Researcher: The target is a desulfoferrodoxin ferrous iron-binding domain-containing protein from Omnitrophica WOR_2 bacterium SM23_72: MKKLFLCLLMFSFTATALAHSPTHIEVSFNRETKILAAKIIHPVEKPSNHYIERVEIFLNGSKILRHEISRQDTENEQVVLYLIPDVKTGDELSVRAYCSITGEKEKKIKIE

The starting binder is a nanobody, numbered sequentially: EVQLVESGGGLVQAGGSLRLSCVASGITLSGRDLAWYRQPPGNERDWVATIYNSRKIYADSVKGRFTVSRDNAKNTLYLQMNSLEPEDTATYYCWDNQRDIWGQGTLVTVSS

The predicted pose of the binder on its target:
Amino acid sequence: MKKLFLCLLMFSFTATALAHSPTHIEVSFNRETKILAAKIIHPVEKPSNHYIERVEIFLNGSKILRHEISRQDTENEQVVLYLIPDVKTGDELSVRAYCSITGEKEKKIKIE
Amino acid sequence: EVQLVESGGGLVQAGGSLRLSCVASGITLSGRDLAWYRQPPGNERDWVATIYNSRKIYADSVKGRFTVSRDNAKNTLYLQMNSLEPEDTATYYCWDNQRDIWGQGTLVTVSS
């Protein structure tokens, strides 16, 4: 009687860089300089290949700015600064950041 | 079914320490983009710390006091919290960025 045992191949998962959304966006607006600053937390292995490719700014729901980027500032983050001189108290600013592979994140602030 | 379960929260005096745990089932945490967030009472959820591969990134408010780590053998994410302040009072959540999966949270109360 012949017993055939099929050995189960153990899957060995190597650590690979997974595409992922930005982890977090820190947003501030300086009312004196009228500069919107965003620090986009996006840890990557190779900033030249995996980066924040696009940032879009919305003022009260309307897109006012699109910034195309072809590499990331550091392995941990992308920083962007934009002058928006017509922002007023009560306005809402939104920052949407897009990963070069897949995924996005949005952060909104209300101007006090 | 993927689940993240936080534990280790409680009442602690200012200056004290706690270690939070996040045990995963249905997913292997190794190599994933994982984070801790917190929601102070009556406030929005804030980012605390991120771990991605070997990289650890912290919010400015917790740098030097909190440490994120991962034990792959136990499939567990940790947050070591030292020098706790009343402002650290919040419900703490773990998060898997790639699947957008949250735990149910663990309450930390820091008394003065």

Where do they meet?

Modeller: Mainly along target residues Ala19 to Glu26 and Lys39 to Glu45, plus Glu75 and Asn76, a mix of strands and loops. The nanobody uses all three CDR loops and framework residues, including Tyr37 and Trp47. All structures and binding effects here are predictions, not laboratory observations.

Researcher: With that nanobody as the baseline, what does asparagine 97 to aspartate do in CDR3?

Modeller: The modelled interaction gets much weaker. Asn97 hydrogen-bonds to the backbone of target Ser21, whereas the variant finds no reliable pose. Aspartate adds a charge and cannot donate a hydrogen bond, and either may matter.

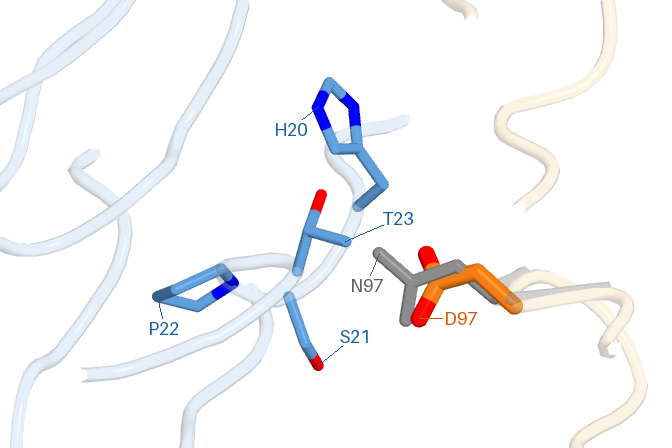
Asparagine 97 to aspartate near target Ser21 and Pro22, with the old side chain gray, the new orange and target residues blue. The close-ups each come from a single predicted structure, whose polar contacts are dashed; some don't hold up in repeat predictions, and the text doesn't count them.

Researcher: And aspartate 33 to arginine, in CDR1?

Modeller: It is a poorer predicted binder. Asp33 hydrogen-bonds to target His20 and Thr23, while arginine leaves the placement uncertain. A long, positive side chain probably cannot stand in for a short acceptor.

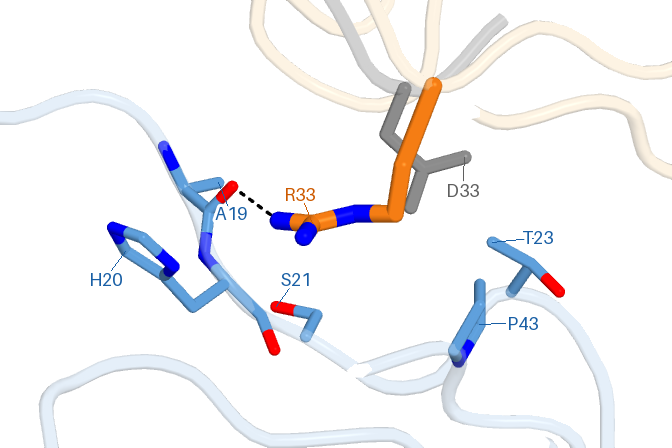
Aspartate 33 to arginine near target His20 and Thr23.

Researcher: What about tryptophan 95 to phenylalanine, in CDR3?

Modeller: The score is essentially level. Trp95 rests on target Thr23, whereas phenylalanine only grazes target Lys105. Binder Asn97 gains hydrogen bonds to Lys105 and the Pro22 backbone, perhaps compensating.

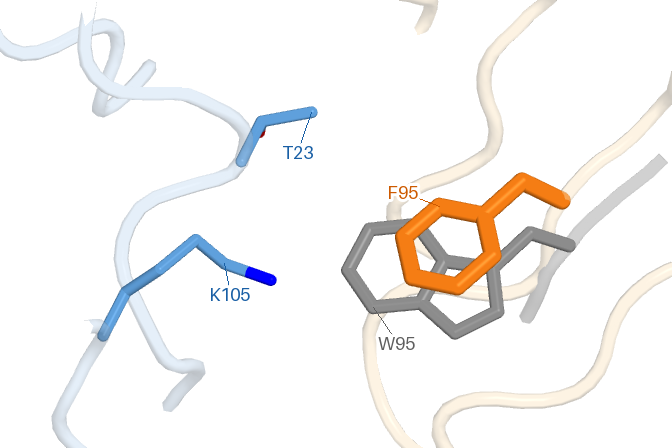
Tryptophan 95 to phenylalanine near target Thr23 and Lys105.

Researcher: How does arginine 55 to lysine fare in CDR2?

Modeller: Predicted binding hardly changes. Arg55 forms salt bridges with target Glu45 and Glu75, and hydrogen bonds to Asn76 and the Val44 and Glu75 backbones. Lysine keeps the Glu75 bridge and lies against Pro43, Val44 and Glu75, so the full polar network seems dispensable. Arginine stays.

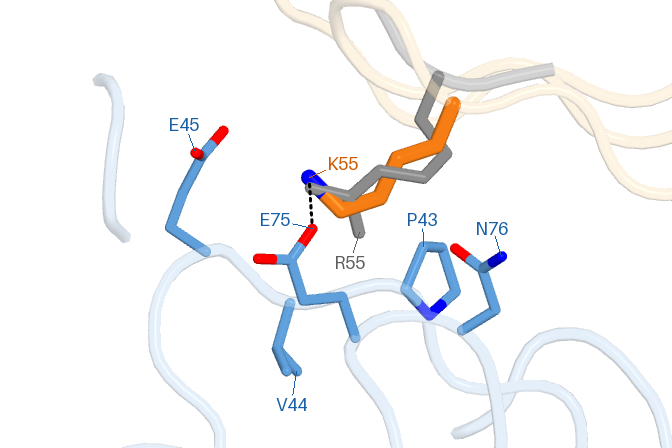
Arginine 55 to lysine near target Val44, Glu45 and Glu75.

Researcher: What happens with tryptophan 95 to leucine?

Modeller: It is computed to be neutral. Leucine has no consistent target contact, and binder Asn97 settles against target Thr23 instead. Trp95 stays, though its ring appears to contribute little.

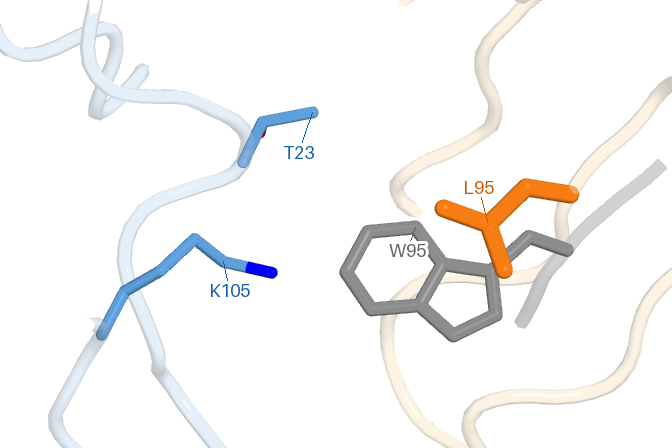
Tryptophan 95 to leucine near target Thr23 and Lys105.

Researcher: And asparagine 97 to arginine?

Modeller: That is expected to hurt. Arginine extends the backbone hydrogen bonding from target Ser21 to Leu18, Ala19 and His20. However, binder Asp33 loses its Thr23 bond, and both Asp33 and Tyr52 stop packing against His20. The new contacts may come at the neighbors' expense.

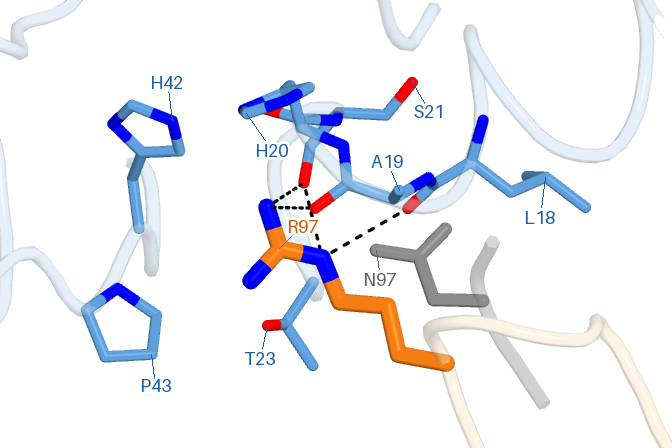
Asparagine 97 to arginine near target Leu18, Ala19, His20 and Ser21.

Researcher: What does aspartate 33 to glutamine do?

Modeller: The modelled interaction holds about steady. Glutamine trades the hydrogen bonds to target His20 and Thr23 for packing on Thr23 and Pro43, which may offset the loss. Asp33 remains.

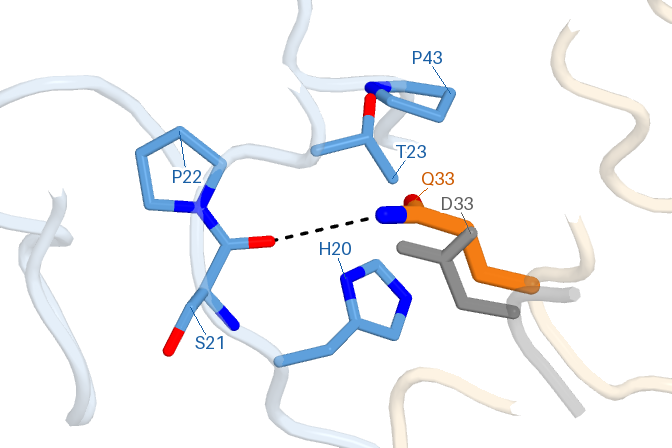
Aspartate 33 to glutamine near target His20, Thr23 and Pro43.

Researcher: How about glutamine 98 to histidine, in CDR3?

Modeller: It is an equivalent predicted binder. Both residues lean on target His20. Histidine also reaches Leu18 and hydrogen-bonds to the Ala19 backbone, without evident benefit, so Gln98 stays.

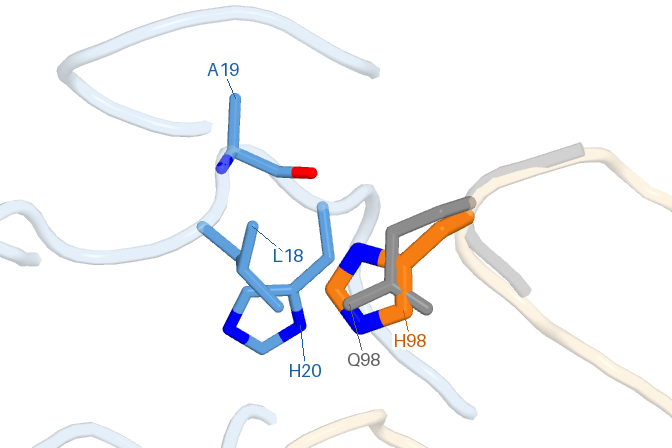
Glutamine 98 to histidine near target Leu18, Ala19 and His20.

Researcher: What about isoleucine 57 to threonine, in CDR2?

Modeller: This substitution is computed to be unfavorable. Ile57 nestles against target Ile41, Pro43 and Asn76, but threonine yields no dependable pose. It is smaller and more polar, probably a poor match for this largely nonpolar patch.

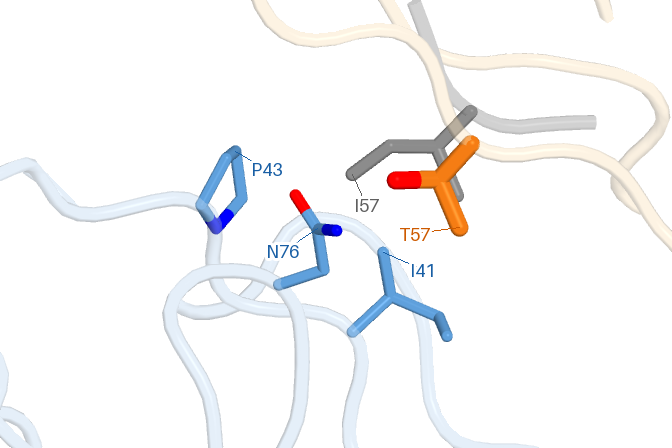
Isoleucine 57 to threonine near target Ile41, Pro43 and Asn76.

Researcher: And isoleucine 57 to asparagine?

Modeller: The variant is far inferior by the score, with no convincing docking. An amide facing target Ile41 and Pro43 would give up water with little in return, which may explain the larger penalty.

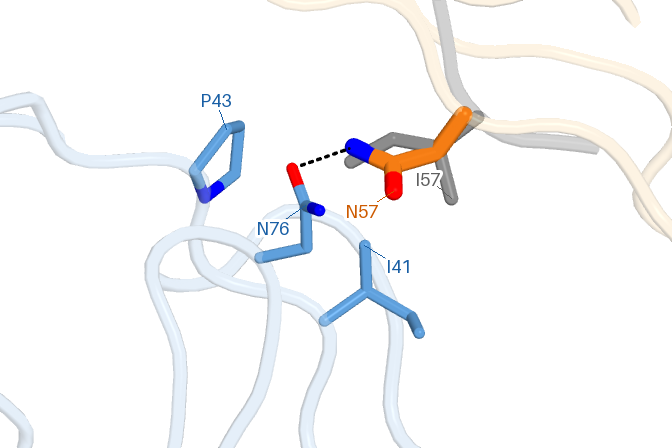
Isoleucine 57 to asparagine near target Ile41, Pro43 and Asn76.

Researcher: What comes of tyrosine 52 to tryptophan, in CDR2?

Modeller: The modelled interaction gets stronger, making this the baseline. Tyr52 hydrogen-bonds to the target's Leu18 backbone and touches His20 and Pro43. Tryptophan gives up that bond but spreads onto Val44 and Glu45 as well. The broader ring contact seems to outweigh this loss and that of binder Arg55's Glu45 salt bridge.

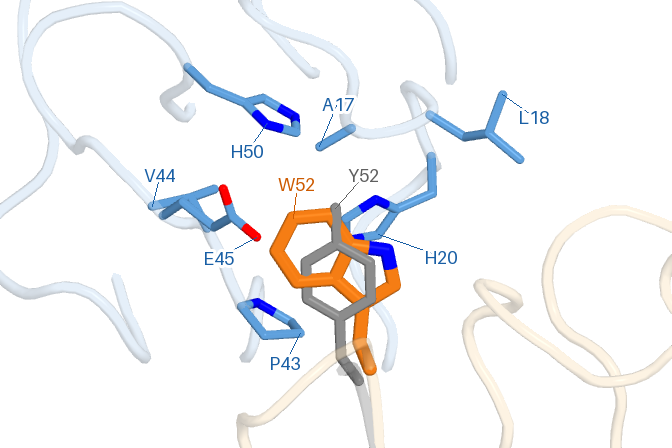
Tyrosine 52 to tryptophan near target His20, Pro43, Val44 and Glu45.

Researcher: With Trp52 present, what does aspartate 33 to glutamine do?

Modeller: Now it is a poorer predicted binder. Glutamine again trades the target Thr23 hydrogen bond and His20 contact for packing on Thr23 and Pro43, and binder Gln98 also leaves His20. A substitution's effect can depend on its neighbors.

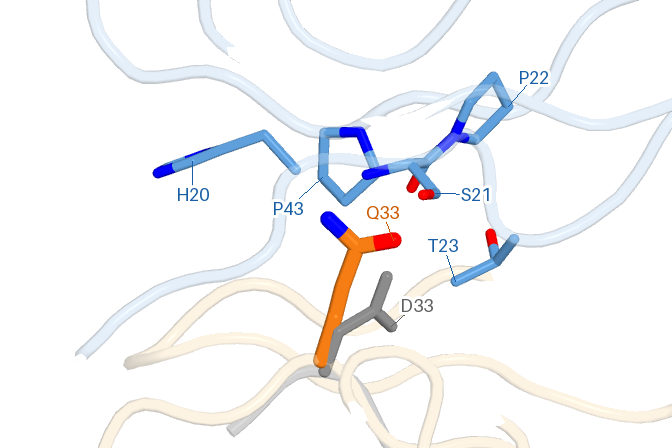
Aspartate 33 to glutamine near target His20, Thr23 and Pro43.

Researcher: And aspartate 33 to glutamate?

Modeller: It is expected to hurt. Glutamate keeps the charge and hydrogen-bonds to target His20 and Thr23, but binder Trp52 and Gln98 lose contact with His20. Its extra length, shared with glutamine, may disturb the fit around Trp52.

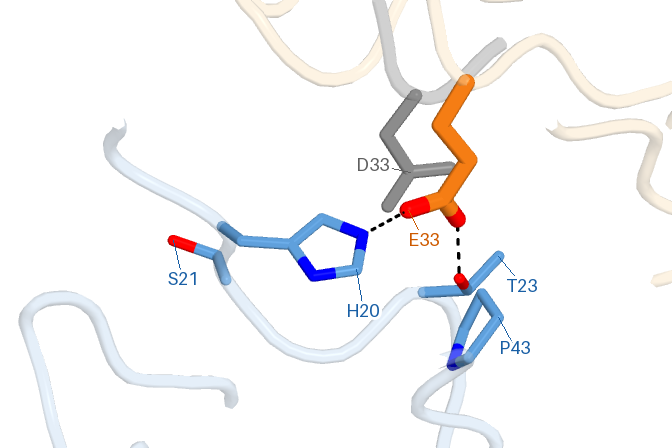
Aspartate 33 to glutamate near target His20, Thr23 and Pro43.

Researcher: How does arginine 55 to valine fare?

Modeller: It is computed to be strongly unfavorable. In this baseline, Arg55 lies against target Pro43 and Glu75, while valine gives no trustworthy pose. It may be too short and nonpolar for this acidic edge.

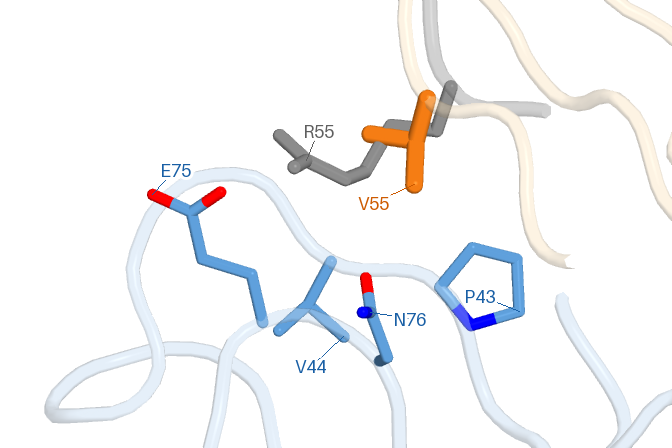
Arginine 55 to valine near target Pro43 and Glu75.

Researcher: What about alanine 35 to threonine, in CDR1?

Modeller: The variant is superior by the score and becomes the baseline. Either residue only brushes target Thr23, so direct contact does not explain the gain. Binder Tyr37 moves its hydrogen bond from the Thr23 backbone to His24, suggesting an indirect effect.

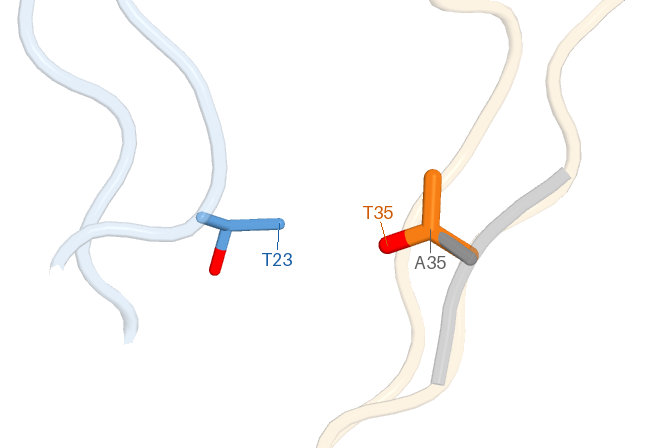
Alanine 35 to threonine near target Thr23.

Researcher: And tryptophan 52 to glycine?

Modeller: The modelled interaction gets far weaker, and no clear pose emerges. Glycine removes the ring covering target His20, Pro43, Val44 and Glu45, and may also loosen CDR2.

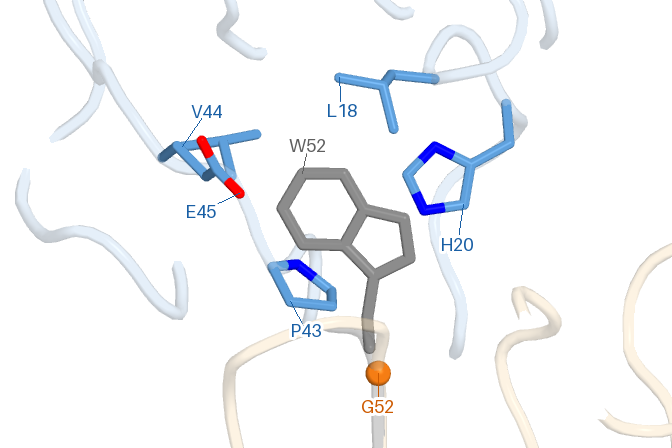
Tryptophan 52 to glycine near target His20, Pro43, Val44 and Glu45.

Researcher: What does arginine 55 to histidine do?

Modeller: It is expected to help, and the baseline adopts it. Here Arg55 hydrogen-bonds to the target's Val44 backbone and touches Glu75. Histidine instead sits against Pro43 and Glu75, while binder Asp60 gains a salt bridge with target Lys39. A compact polar ring may seat better than a long chain.

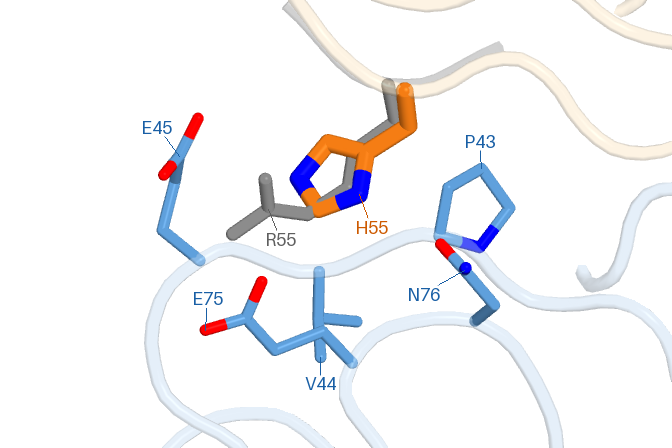
Arginine 55 to histidine near target Pro43, Val44 and Glu75.

Researcher: And isoleucine 57 to phenylalanine?

Modeller: It is a much poorer predicted binder, without a credible pose. The ring is nonpolar but probably too bulky for isoleucine's place against target Ile41, Pro43 and Asn76, so shape seems to matter alongside polarity.

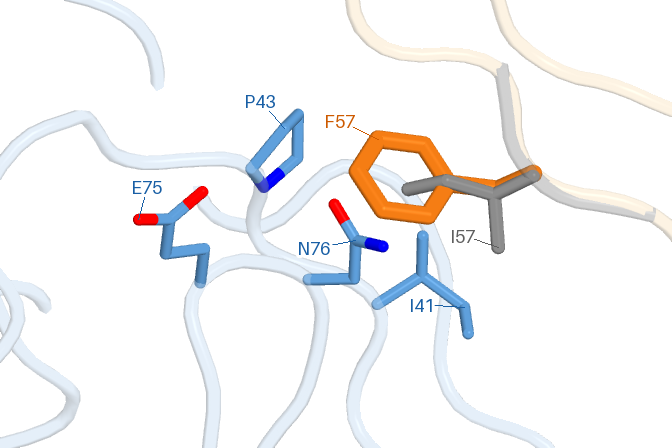
Isoleucine 57 to phenylalanine, laid onto the baseline's pose, near target Ile41, Pro43 and Asn76.

Researcher: Which design comes out best overall?

Modeller: The one carrying Thr35, Trp52 and His55. It is a far better predicted binder than the start, though its modelled interface is only moderately certain. Its sequence is: EVQLVESGGGLVQAGGSLRLSCVASGITLSGRDLTWYRQPPGNERDWVATIWNSHKIYADSVKGRFTVSRDNAKNTLYLQMNSLEPEDTATYYCWDNQRDIWGQGTLVTVSS

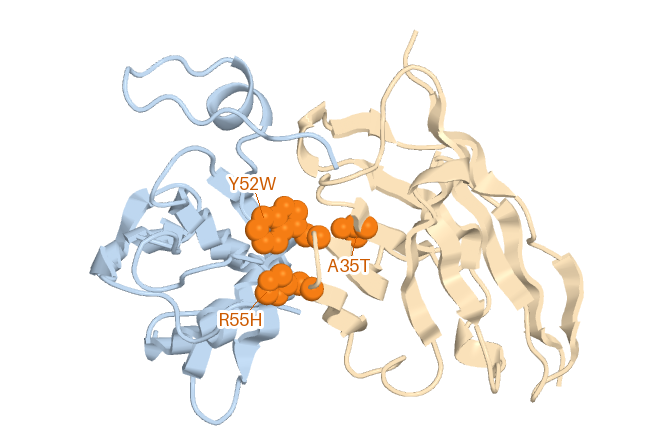
The final complex, with the target pale blue, the binder pale orange and the changed side chains as orange spheres.

Researcher: So what does this target want from a binder?

Modeller: The predictions favor close-fitting CDR2 side chains around target Pro43: tryptophan at 52 over Pro43 to Glu45, isoleucine at 57 against Ile41, and histidine at 55 beside Glu75. Along target His20 to His24, they favor short hydrogen-bonding residues, Asp33 and Asn97, with Thr35 apparently helping indirectly. Framework Tyr37, Trp47 and Asp60 also make contact but are untested, while positions 95 and 98 tolerate the substitutions tried.

The predictions argue against glycine at 52, valine at 55, polar or bulky replacements at 57, longer side chains at 33, and either charge at 97. Added hydrogen bonds do not assure a predicted gain, especially when they displace a neighbor's contacts.